# An antibody Fv on the acidic helix of a DUF6894 domain

## How the starting design sits

The target is a DUF6894 domain-containing protein from Rhizobiaceae, and the sequence used may be one domain of a longer protein. The binder is an antibody Fv, a heavy and a light variable domain, marked H: and L: below. Residues without a prefix belong to the target, and antibody numbering runs straight along each chain.

Target sequence: MPHFYFNLVDHEGFSGGEEAYAFPDVATALVEAEIVLAEMALDGLPQGPLGRLEVEVLDEARVCVGKVSLELRRQIFP

Starting design: VH: EVQLVESGGGVVQPGGSLRLSCVASGFNFSIARMNWVRQAPGKGLEWVAFVGLREYYKYYAESVRGRFTISRDDSKNTVFLQMDSLRPEDTAIYYCAKESEYIVKGLLRRVLEHWGQGTLVTVSS VL: QSALTQPASVSGSPGQSITISCTGTSSNNIGSDDVSWYRQHPGEAPKAIIFDDSRRLSGISNRFSGSKFGNTASLTISGLQAEDEADYYCAANVGGKRWLFGGGTKVTVL

The predicted pose of the binder on its target:
């Protein structure tokens, strides 16, 4: 079963990527990354100049094989 | 009633390993965020590690990064701390703590509301 | 070095009020972080008493009050009693997932 690393990116910077976790394929690993992205959003909505939250999924060779992100857009109408 | 019971502490030589367990009851463990907090003899509290609702959403104090691993097994209502490459400065009582969440003025606020009684880890040669 | 600065000790007589300060550093400004407070009697686990700067946990006496102004949080214990003799810690929840503790304050009741 292939192993994946998860790098987390939020307004405080970059974290994660220390441990690998086994999933059947990249698609499954991305679904898990989306779930974590939702918990990160509960800890703080994306803010600041970049304005997004990200989870990067890497293979055993540390090559990025997928990425999920959340951006907040606010629009005020007159 | 929320209960947290730590175990797995003991005496180990520098460079050794220990695995701590914290068994939880009285709440829905699968939606609880868990932490380890330690206290060296005669010293203050030091946060060690956090695990969110998914095992790979986890963070460590810089002092333990690369040596300690927090994990959870929701089927056993248990959070773990695997401690490798132990040093004398890791000597402490290790507490398991559960976060509680409150909505205040539309914002989510967190507190380490429930604590176990701790398990003692002694690292000495 | 603790992440947040507290006085090492504070003392008072029964019935008096005491205040414990908790100040962030230049790298750990707590002005926008919510602060919680913990009491620890000797030989016991910590017990949460205050969260969100000023809100008491269920079952905590209204003799305990908290506030924050700028980079400094404060815990005030009014009507000081012998059972209040303990160590007190502040903590800030940073980014929703990390905790920064103060060095602790020993309260002595004379």
């Amino acid at each position: 079963m292939p192993h994946f690393y998860f790098n987390l990116v939020d307004h405080e910077g970059f974290s994660g990527g220390e441990e690998a976790y086994a999933f059947p394929d990249v698609a499954t690993a991305l679904v898990e990354a989306e779930i974590v992205l939702a918990e990160m959003a509960l800890d703080g909505l994306p803010q600041g100049p970049l304005g997004r939250l990200e989870v990067e999924v890497l293979d055993e060779a540390r090559v990025c094989v997928g990425k999920v992100s959340l951006e907040l857009r606010r629009q005020i109408f007159p | 009633e929320v209960q947290l019971v730590e175990s797995g502490g003991g005496v180990v030589q520098p460079g050794g390993s220990l695995r701590l367990s914290c068994v939880a009851s009285g709440f829905n463990f699968s939606i609880a965020r868990m932490n380890w907090v330690r206290q060296a003899p005669g010293k203050g509290l030091e946060w060690v590690a956090f695990v969110g609702l998914r095992e790979y959403y986890k963070y460590y104090a810089e002092s333990v990064r690369g040596r300690f691993t927090i994990s959870r097994d929701d089927s056993k209502n248990t959070v773990f701390l695997q401690m490798d490459s132990l040093r004398p400065e890791d000597t402490a009582i290790y507490y398991c703590a559960k976060e509680s969440e409150y909505i205040v003025k539309g914002l989510l606020r967190r507190v380490l509301e429930h604590w176990g009684q701790g398990t003692l880890v002694t690292v000495s040669s | 070095q603790s992440a947040l600065t507290q006085p090492a000790s504070v003392s008072g007589s029964p019935g008096q009020s005491i205040t414990i300060s908790c100040t962030g550093t230049s790298s750990n400004n707590i002005g926008s972080d919510d602060v919680s407070w913990y009491r620890q009697h000797p030989g016991e686990a910590p017990k949460a008493i205050i969260f969100d700067d000023s809100r008491r946990l269920s079952g905590i006496s209204n003799r305990f009050s908290g506030s924050k102004f700028g980079n400094t949080a404060s815990l005030t214990i009014s009507g000081l009693q012998a059972e209040d003799e303990a160590d007190y810690y502040c903590a800030a929840n940073v980014g929703g997932k990390r905790w920064l503790f103060g060095g602790g304050t020993k309260v002595t009741v004379l």

Nothing here was tested in a laboratory: both the structures and the outcomes were computed, with each edit judged by how favorably a structure prediction model rated the interface.

In the starting model, the antibody sat across a target helix running from E32 to D43, with strand residues F6, L8 and D10 and nearby loops completing the site. The surface mixed acidic side chains (E12, E19, E32, E39, D43) with greasy ones (F6, L8, I35, V36, M40).

The heavy chain did most of the work. In CDR-H1, H:R33 formed salt bridges with E39 and D43. In CDR-H2, H:R54 paired with E32, H:K58 paired with E19, and H:L53 gave a backbone hydrogen bond to E39. The tyrosines H:Y56, H:Y57 and H:Y59 covered the greasy patches between those charges. From CDR-H3, H:R110 reached D43. The light chain contributed through CDR-L3, where L:K97 paired with D10 and L:R98 with E12.

## CDR-H2, CDR-L3 and CDR-H3 around E39 and D43

The first step paired two edits, H:G52R in CDR-H2 and L:R98H in CDR-L3. H:G52 had only grazed E39, while L:R98 held a salt bridge with E12. Together they came out far behind in the prediction, so the starting design remained the parent sequence. Neither new side chain was placed reliably enough to describe its contacts. A large side chain in place of glycine may have been hard to fit, but the pair leaves the blame unassigned.

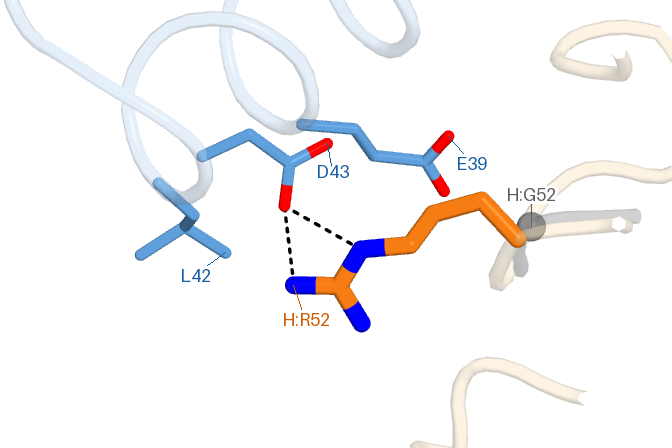
Close-up of H:G52R with target residues E39, L42 and D43; the old side chain is gray, the new one orange and the target's residues blue. Here and below, any dashes link polar atoms that lie close in one sampled model; a bond that most other predictions lack is treated as absent in the text.

The next step was H:R110K in CDR-H3, at the residue whose arginine made a salt bridge with D43. The edit came out ahead in the prediction and was carried forward. Lysine kept the salt bridge with D43, and neighboring H:L108 now packed against L42. That added greasy contact may account for the gain, since the charge pairing itself was preserved.

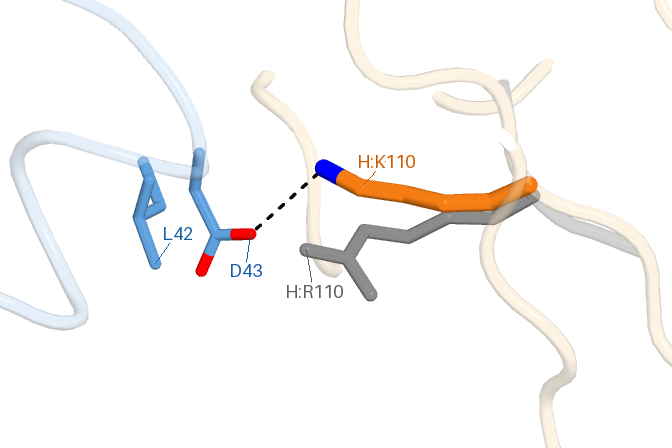
Close-up of H:R110K with target residues L42 and D43.

H:Y59F followed, again in CDR-H2. In the new parent sequence this tyrosine rested against S15 in a target loop, and the edit removed its hydroxyl while keeping the ring. In the prediction it came out level, and the parent sequence stayed as it was. Phenylalanine still lay against S15, although H:Y56 lost its hydrogen bond to the backbone of E32. The retained ring contact probably explains why so little changed.

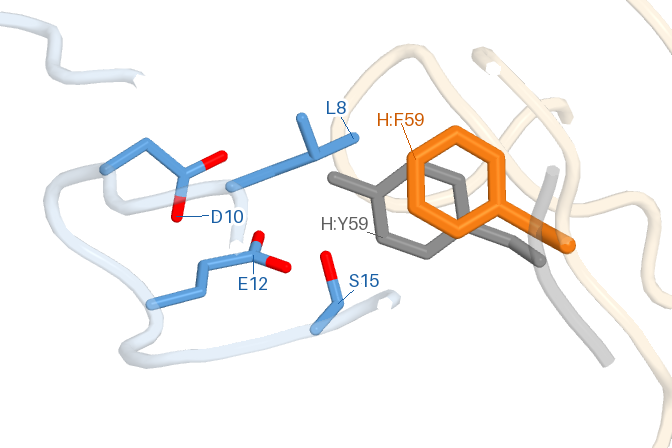
Close-up of H:Y59F with target residues L8, D10, E12 and S15.

H:K110Y then returned to the CDR-H3 position facing D43, replacing the lysine and its salt bridge with a neutral aromatic residue. The prediction put this edit far behind, and H:K110 was retained. Tyrosine managed a hydrogen bond to D43, and H:T69 picked up a contact with E19, but the H:Y56 hydrogen bond to the backbone of E32 was gone. The likeliest reason is the missing positive charge opposite an acidic residue.

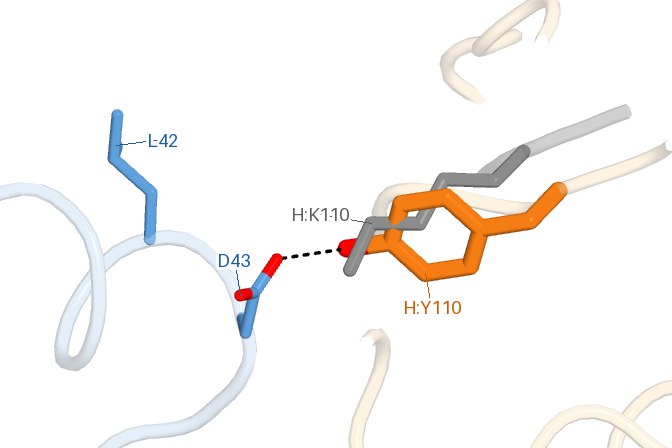
Close-up of H:K110Y with target residues L42 and D43.

## CDR-H1 and CDR-H2 along the helix

H:Y56F was tried next. The tyrosine lay in CDR-H2 against F6, Y21, E32 and V36, and its side chain also made a hydrogen bond to the backbone of E32. Despite giving up that bond, the edit came out ahead in the prediction and joined the parent sequence. Phenylalanine kept all the packing and added L8. A purely nonpolar ring probably suits this largely greasy pocket better than one carrying a hydroxyl.

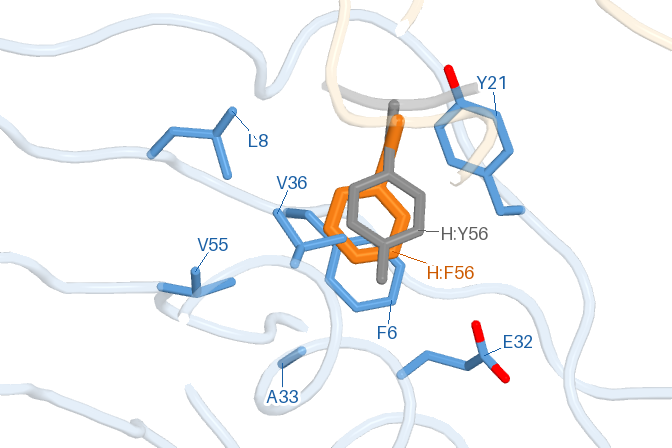
Close-up of H:Y56F with target residues F6, L8, Y21, E32, A33, V36 and V55.

Attention moved to CDR-H1 with H:R33S, which exchanged a long, positively charged side chain for a short, neutral one. The arginine had bridged to both E39 and D43. This step came out far behind in the prediction and was not kept. Serine hardly reached E39, and the acidic H:E101 now lay close to D43. New contacts from H:R54 to E39 and H:Y57 to D43 did not make up the difference, and L:R98 lost its salt bridge with E12. Loss of positive charge between two acidic residues is the probable cause.

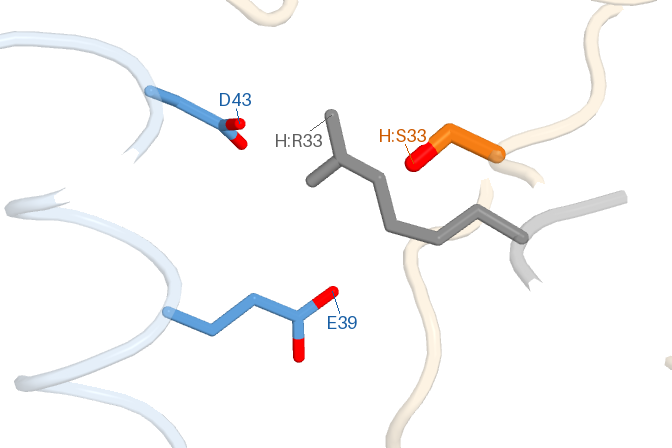
Close-up of H:R33S with target residues E39 and D43.

H:G52D revisited the glycine that only grazed E39, this time with a small acidic side chain. It came out far behind in the prediction, leaving the parent sequence unchanged. The model gave no dependable placement for the aspartate, so contacts cannot settle the matter. A side chain of any sort may be unwelcome here, and a negative charge near E39 would be expected to add repulsion.

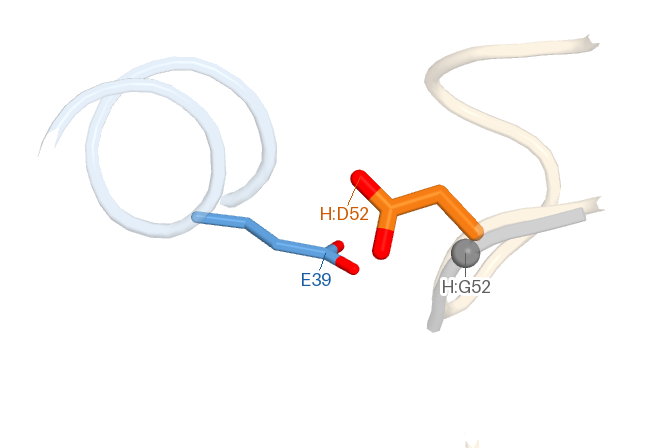
Close-up of H:G52D, laid onto the earlier design's pose, with target residue E39.

Two neighboring CDR-H2 residues changed together in the following step, H:Y57R and H:K58S. H:Y57 had packed on L8, V36, E39 and M40 and hydrogen-bonded to D43; H:K58 had held a salt bridge with E19 and a hydrogen bond to Y21. The pair came out ahead in the prediction, and both edits entered the parent sequence. H:R57 covered the same residues and gained salt bridges with E39 and D43, while H:S58 made no lasting contact. H:R33 also packed on E39, and H:R54 on E32. The new charge pairing plausibly outweighed the lost one, though the edits were never separated.

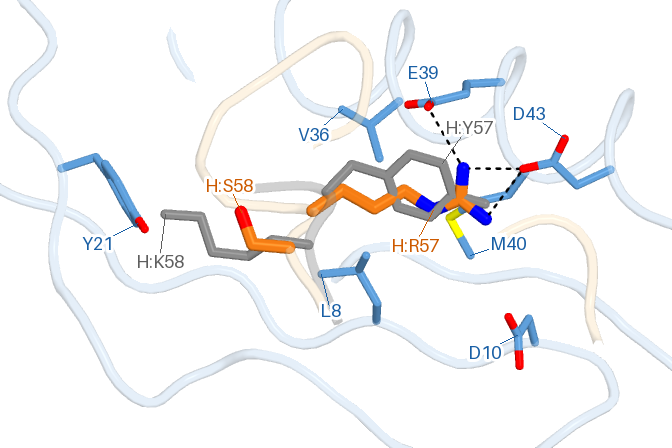
Close-up of H:Y57R and H:K58S with target residues L8, D10, Y21, V36, E39, M40 and D43.

## CDR-L3 and the aromatic residues of CDR-H2

The next step combined H:Y59F with L:G95I in CDR-L3. H:Y59 now both packed on S15 and hydrogen-bonded to it, while L:G95 lay near H11, E12 and D43 without much contact. The combination came out far behind in the prediction and was dropped. L:I95 did pack on H11 and E12, but H:F59 lost its hold on S15. That loss may have contributed, yet H:Y59F had earlier been neutral alone in a previous parent, so the cause remains open.

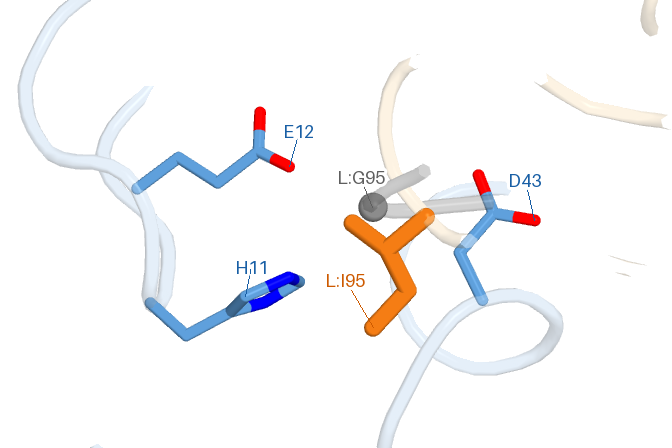
Close-up of L:G95I with target residues H11, E12 and D43.

H:F56Y put the original tyrosine back into the updated CDR-H2, where phenylalanine was packing on F6, Y21, E32 and V36. The reversal came out far behind in the prediction, and H:F56 stayed. Tyrosine kept the packing and made hydrogen bonds to both the backbone and side chain of E32. Meanwhile H:Y59 no longer packed on S15, and L:R98 lost its salt bridge with E12. As before, the ring without a hydroxyl was favored, perhaps because the surroundings are mostly nonpolar.

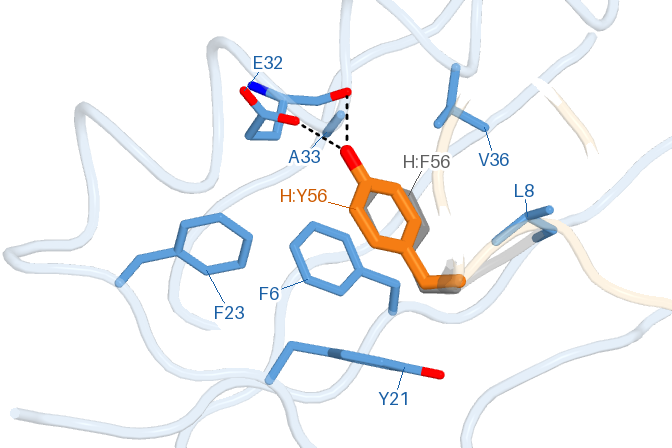
Close-up of H:F56Y with target residues F6, L8, Y21, F23, E32, A33 and V36.

Another pair joined the two chains: H:L108Y in CDR-H3 and L:G96R in CDR-L3. H:L108 had packed on L42, and L:G96 had come near D43 without engaging it. Together they came out behind in the prediction, by a plain margin rather than a large one, and neither was retained. H:Y108 still covered L42, and L:R96 both packed on D43 and hydrogen-bonded to its backbone, but H:Y59 lost its contacts with S15. The direct contacts look favorable, so they do not explain the decline, and the two edits cannot be told apart.

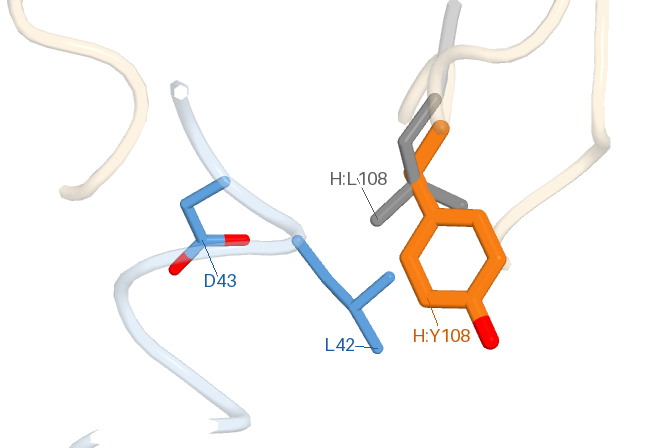
Close-up of H:L108Y with target residues L42 and D43.

H:F56H tested a smaller, more polar ring in the CDR-H2 pocket formed by F6, Y21, E32 and V36. It came out far behind in the prediction, so phenylalanine remained. Histidine touched the same residues, while L:R98 again lost its salt bridge with E12. Polarity in a mostly greasy pocket is a reasonable explanation, and it also fits the tyrosine result.

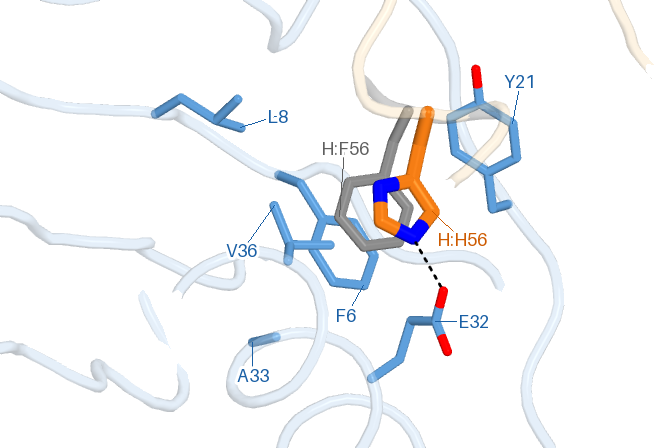
Close-up of H:F56H with target residues F6, L8, Y21, E32, A33 and V36.

H:Y59S removed the whole aromatic ring from the CDR-H2 residue that packed on S15 and hydrogen-bonded to it. The edit came out level in the prediction, and the parent sequence was left alone. Serine made no lasting contact, while H:F56 gained packing on A33. The S15 contact therefore seems to contribute little by itself.

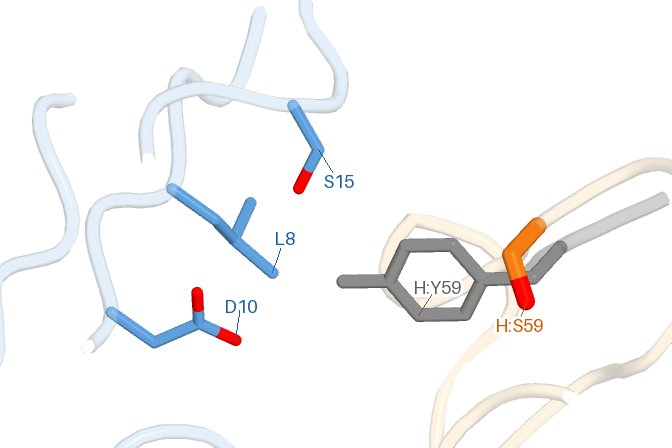
Close-up of H:Y59S with target residues L8, D10 and S15.

## CDR-H2 near E39, then CDR-L3 and CDR-H1

H:G52P placed a rigid, uncharged residue at the glycine beside E39. It came out far behind in the prediction and was set aside. Proline could not be positioned with confidence, so no contact explains the drop. Since charged and uncharged replacements all fared badly, limited room for a side chain is the simplest inference, with the first of them clouded by its partner edit.

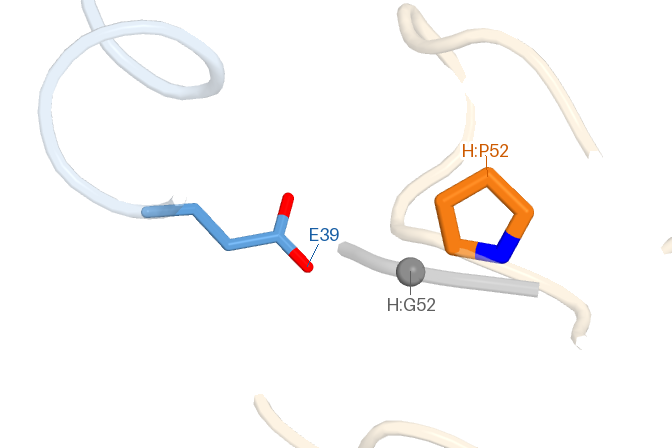
Close-up of H:G52P, laid onto the earlier design's pose, with target residue E39.

Two more CDR-H2 edits were made together, H:F50Y and H:R54F. H:F50 had only brushed E39, whereas H:R54 packed on E32, I35 and V36 and formed a salt bridge with E32. The pair came out far behind in the prediction, and both original residues were kept. Neither replacement had a trustworthy placement. Losing the positive charge opposite E32 may have hurt, but the share owed to H:F50Y is unknown.

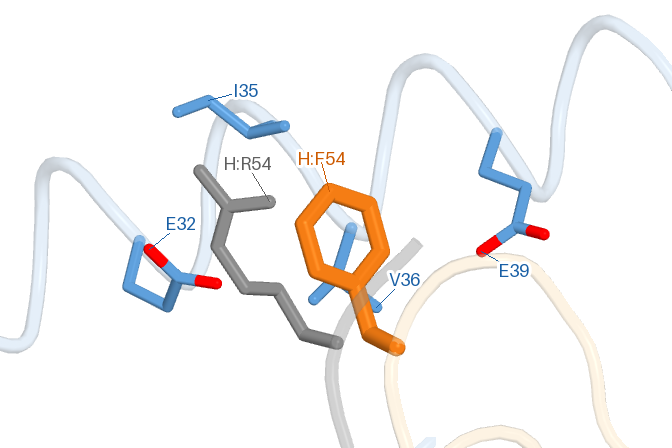
Close-up of H:R54F with target residues E32, I35, V36 and E39.

L:G95L brought a larger greasy side chain to the CDR-L3 position near H11, E12 and D43. It came out level in the prediction, and glycine was kept. Leucine packed on H11 and E12, as isoleucine had, without a predicted benefit. Extra greasy contact with these polar residues may simply be worth little.

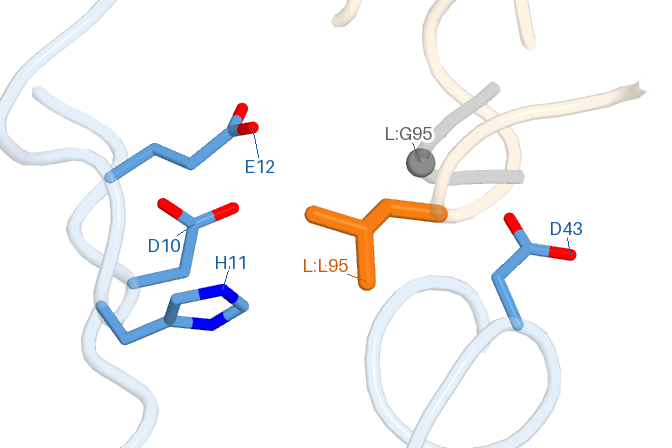
Close-up of L:G95L with target residues D10, H11, E12 and D43.

H:R33E reversed the charge of the CDR-H1 arginine that packed on E39 and bridged to E39 and D43. The edit came out far behind in the prediction, so the arginine stayed. Glutamate sat close to both acidic residues, where repulsion between like charges is the natural inference.

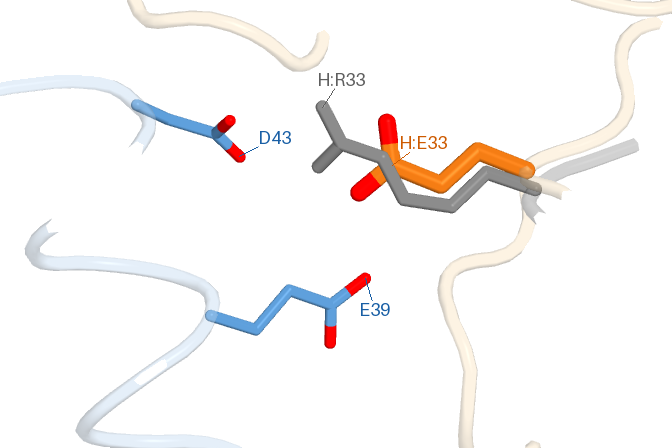
Close-up of H:R33E with target residues E39 and D43.

The best design overall was therefore the parent sequence carrying H:R110K, H:Y56F, H:Y57R and H:K58S. It came out far ahead of the starting design in the prediction, with a confidently modelled interface.

Final design: VH: EVQLVESGGGVVQPGGSLRLSCVASGFNFSIARMNWVRQAPGKGLEWVAFVGLREFRSYYAESVRGRFTISRDDSKNTVFLQMDSLRPEDTAIYYCAKESEYIVKGLLRKVLEHWGQGTLVTVSS VL: QSALTQPASVSGSPGQSITISCTGTSSNNIGSDDVSWYRQHPGEAPKAIIFDDSRRLSGISNRFSGSKFGNTASLTISGLQAEDEADYYCAANVGGKRWLFGGGTKVTVL

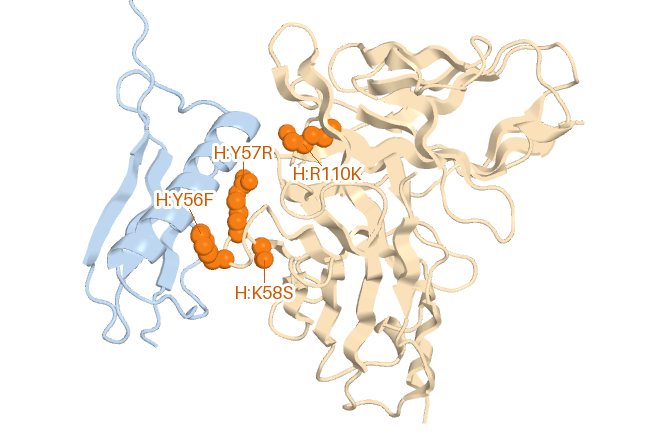
The whole final complex, with the target pale blue, the binder pale orange and the side chains that differ from the start shown as orange spheres.

## What this target wants from a binder

The predictions favor positive charge along the acidic face of the helix. H:R33 is the clearest case: both a neutral and an acidic replacement fell far behind, so arginine is the choice to keep opposite E39 and D43. At H:110, facing D43, lysine was preferred to arginine and strongly preferred to tyrosine. Arginine at H:57 looks promising because it adds charge pairing while still covering L8, V36 and M40, but its benefit was seen only together with H:K58S. H:R54 appears valuable opposite E32, with the caution that its replacement was tested only alongside another edit.

Between these charges, the predictions favor a nonpolar aromatic ring at H:56, against F6, Y21 and V36. Phenylalanine did better than tyrosine in two versions of the design, and histidine also fell far behind. Adding a hydrogen bond there was no guarantee of improvement.

H:52 is best left as glycine, since every replacement tried fared badly, even though the contacts do not show why. Acidic residues facing E39 or D43 are best avoided. H:59 is more forgiving: phenylalanine and serine were each neutral when tried alone. L:95 also accepted leucine without gain, while the poor result with isoleucine came in combination with H:Y59F.

Some positions remain unsettled. L:R98 and L:K97 make salt bridges with the target's acidic residues in the final model, which supports keeping them, but neither was tested by itself. The same caution applies to H:L108, whose packing on L42 is worth preserving until an edit there is tried alone.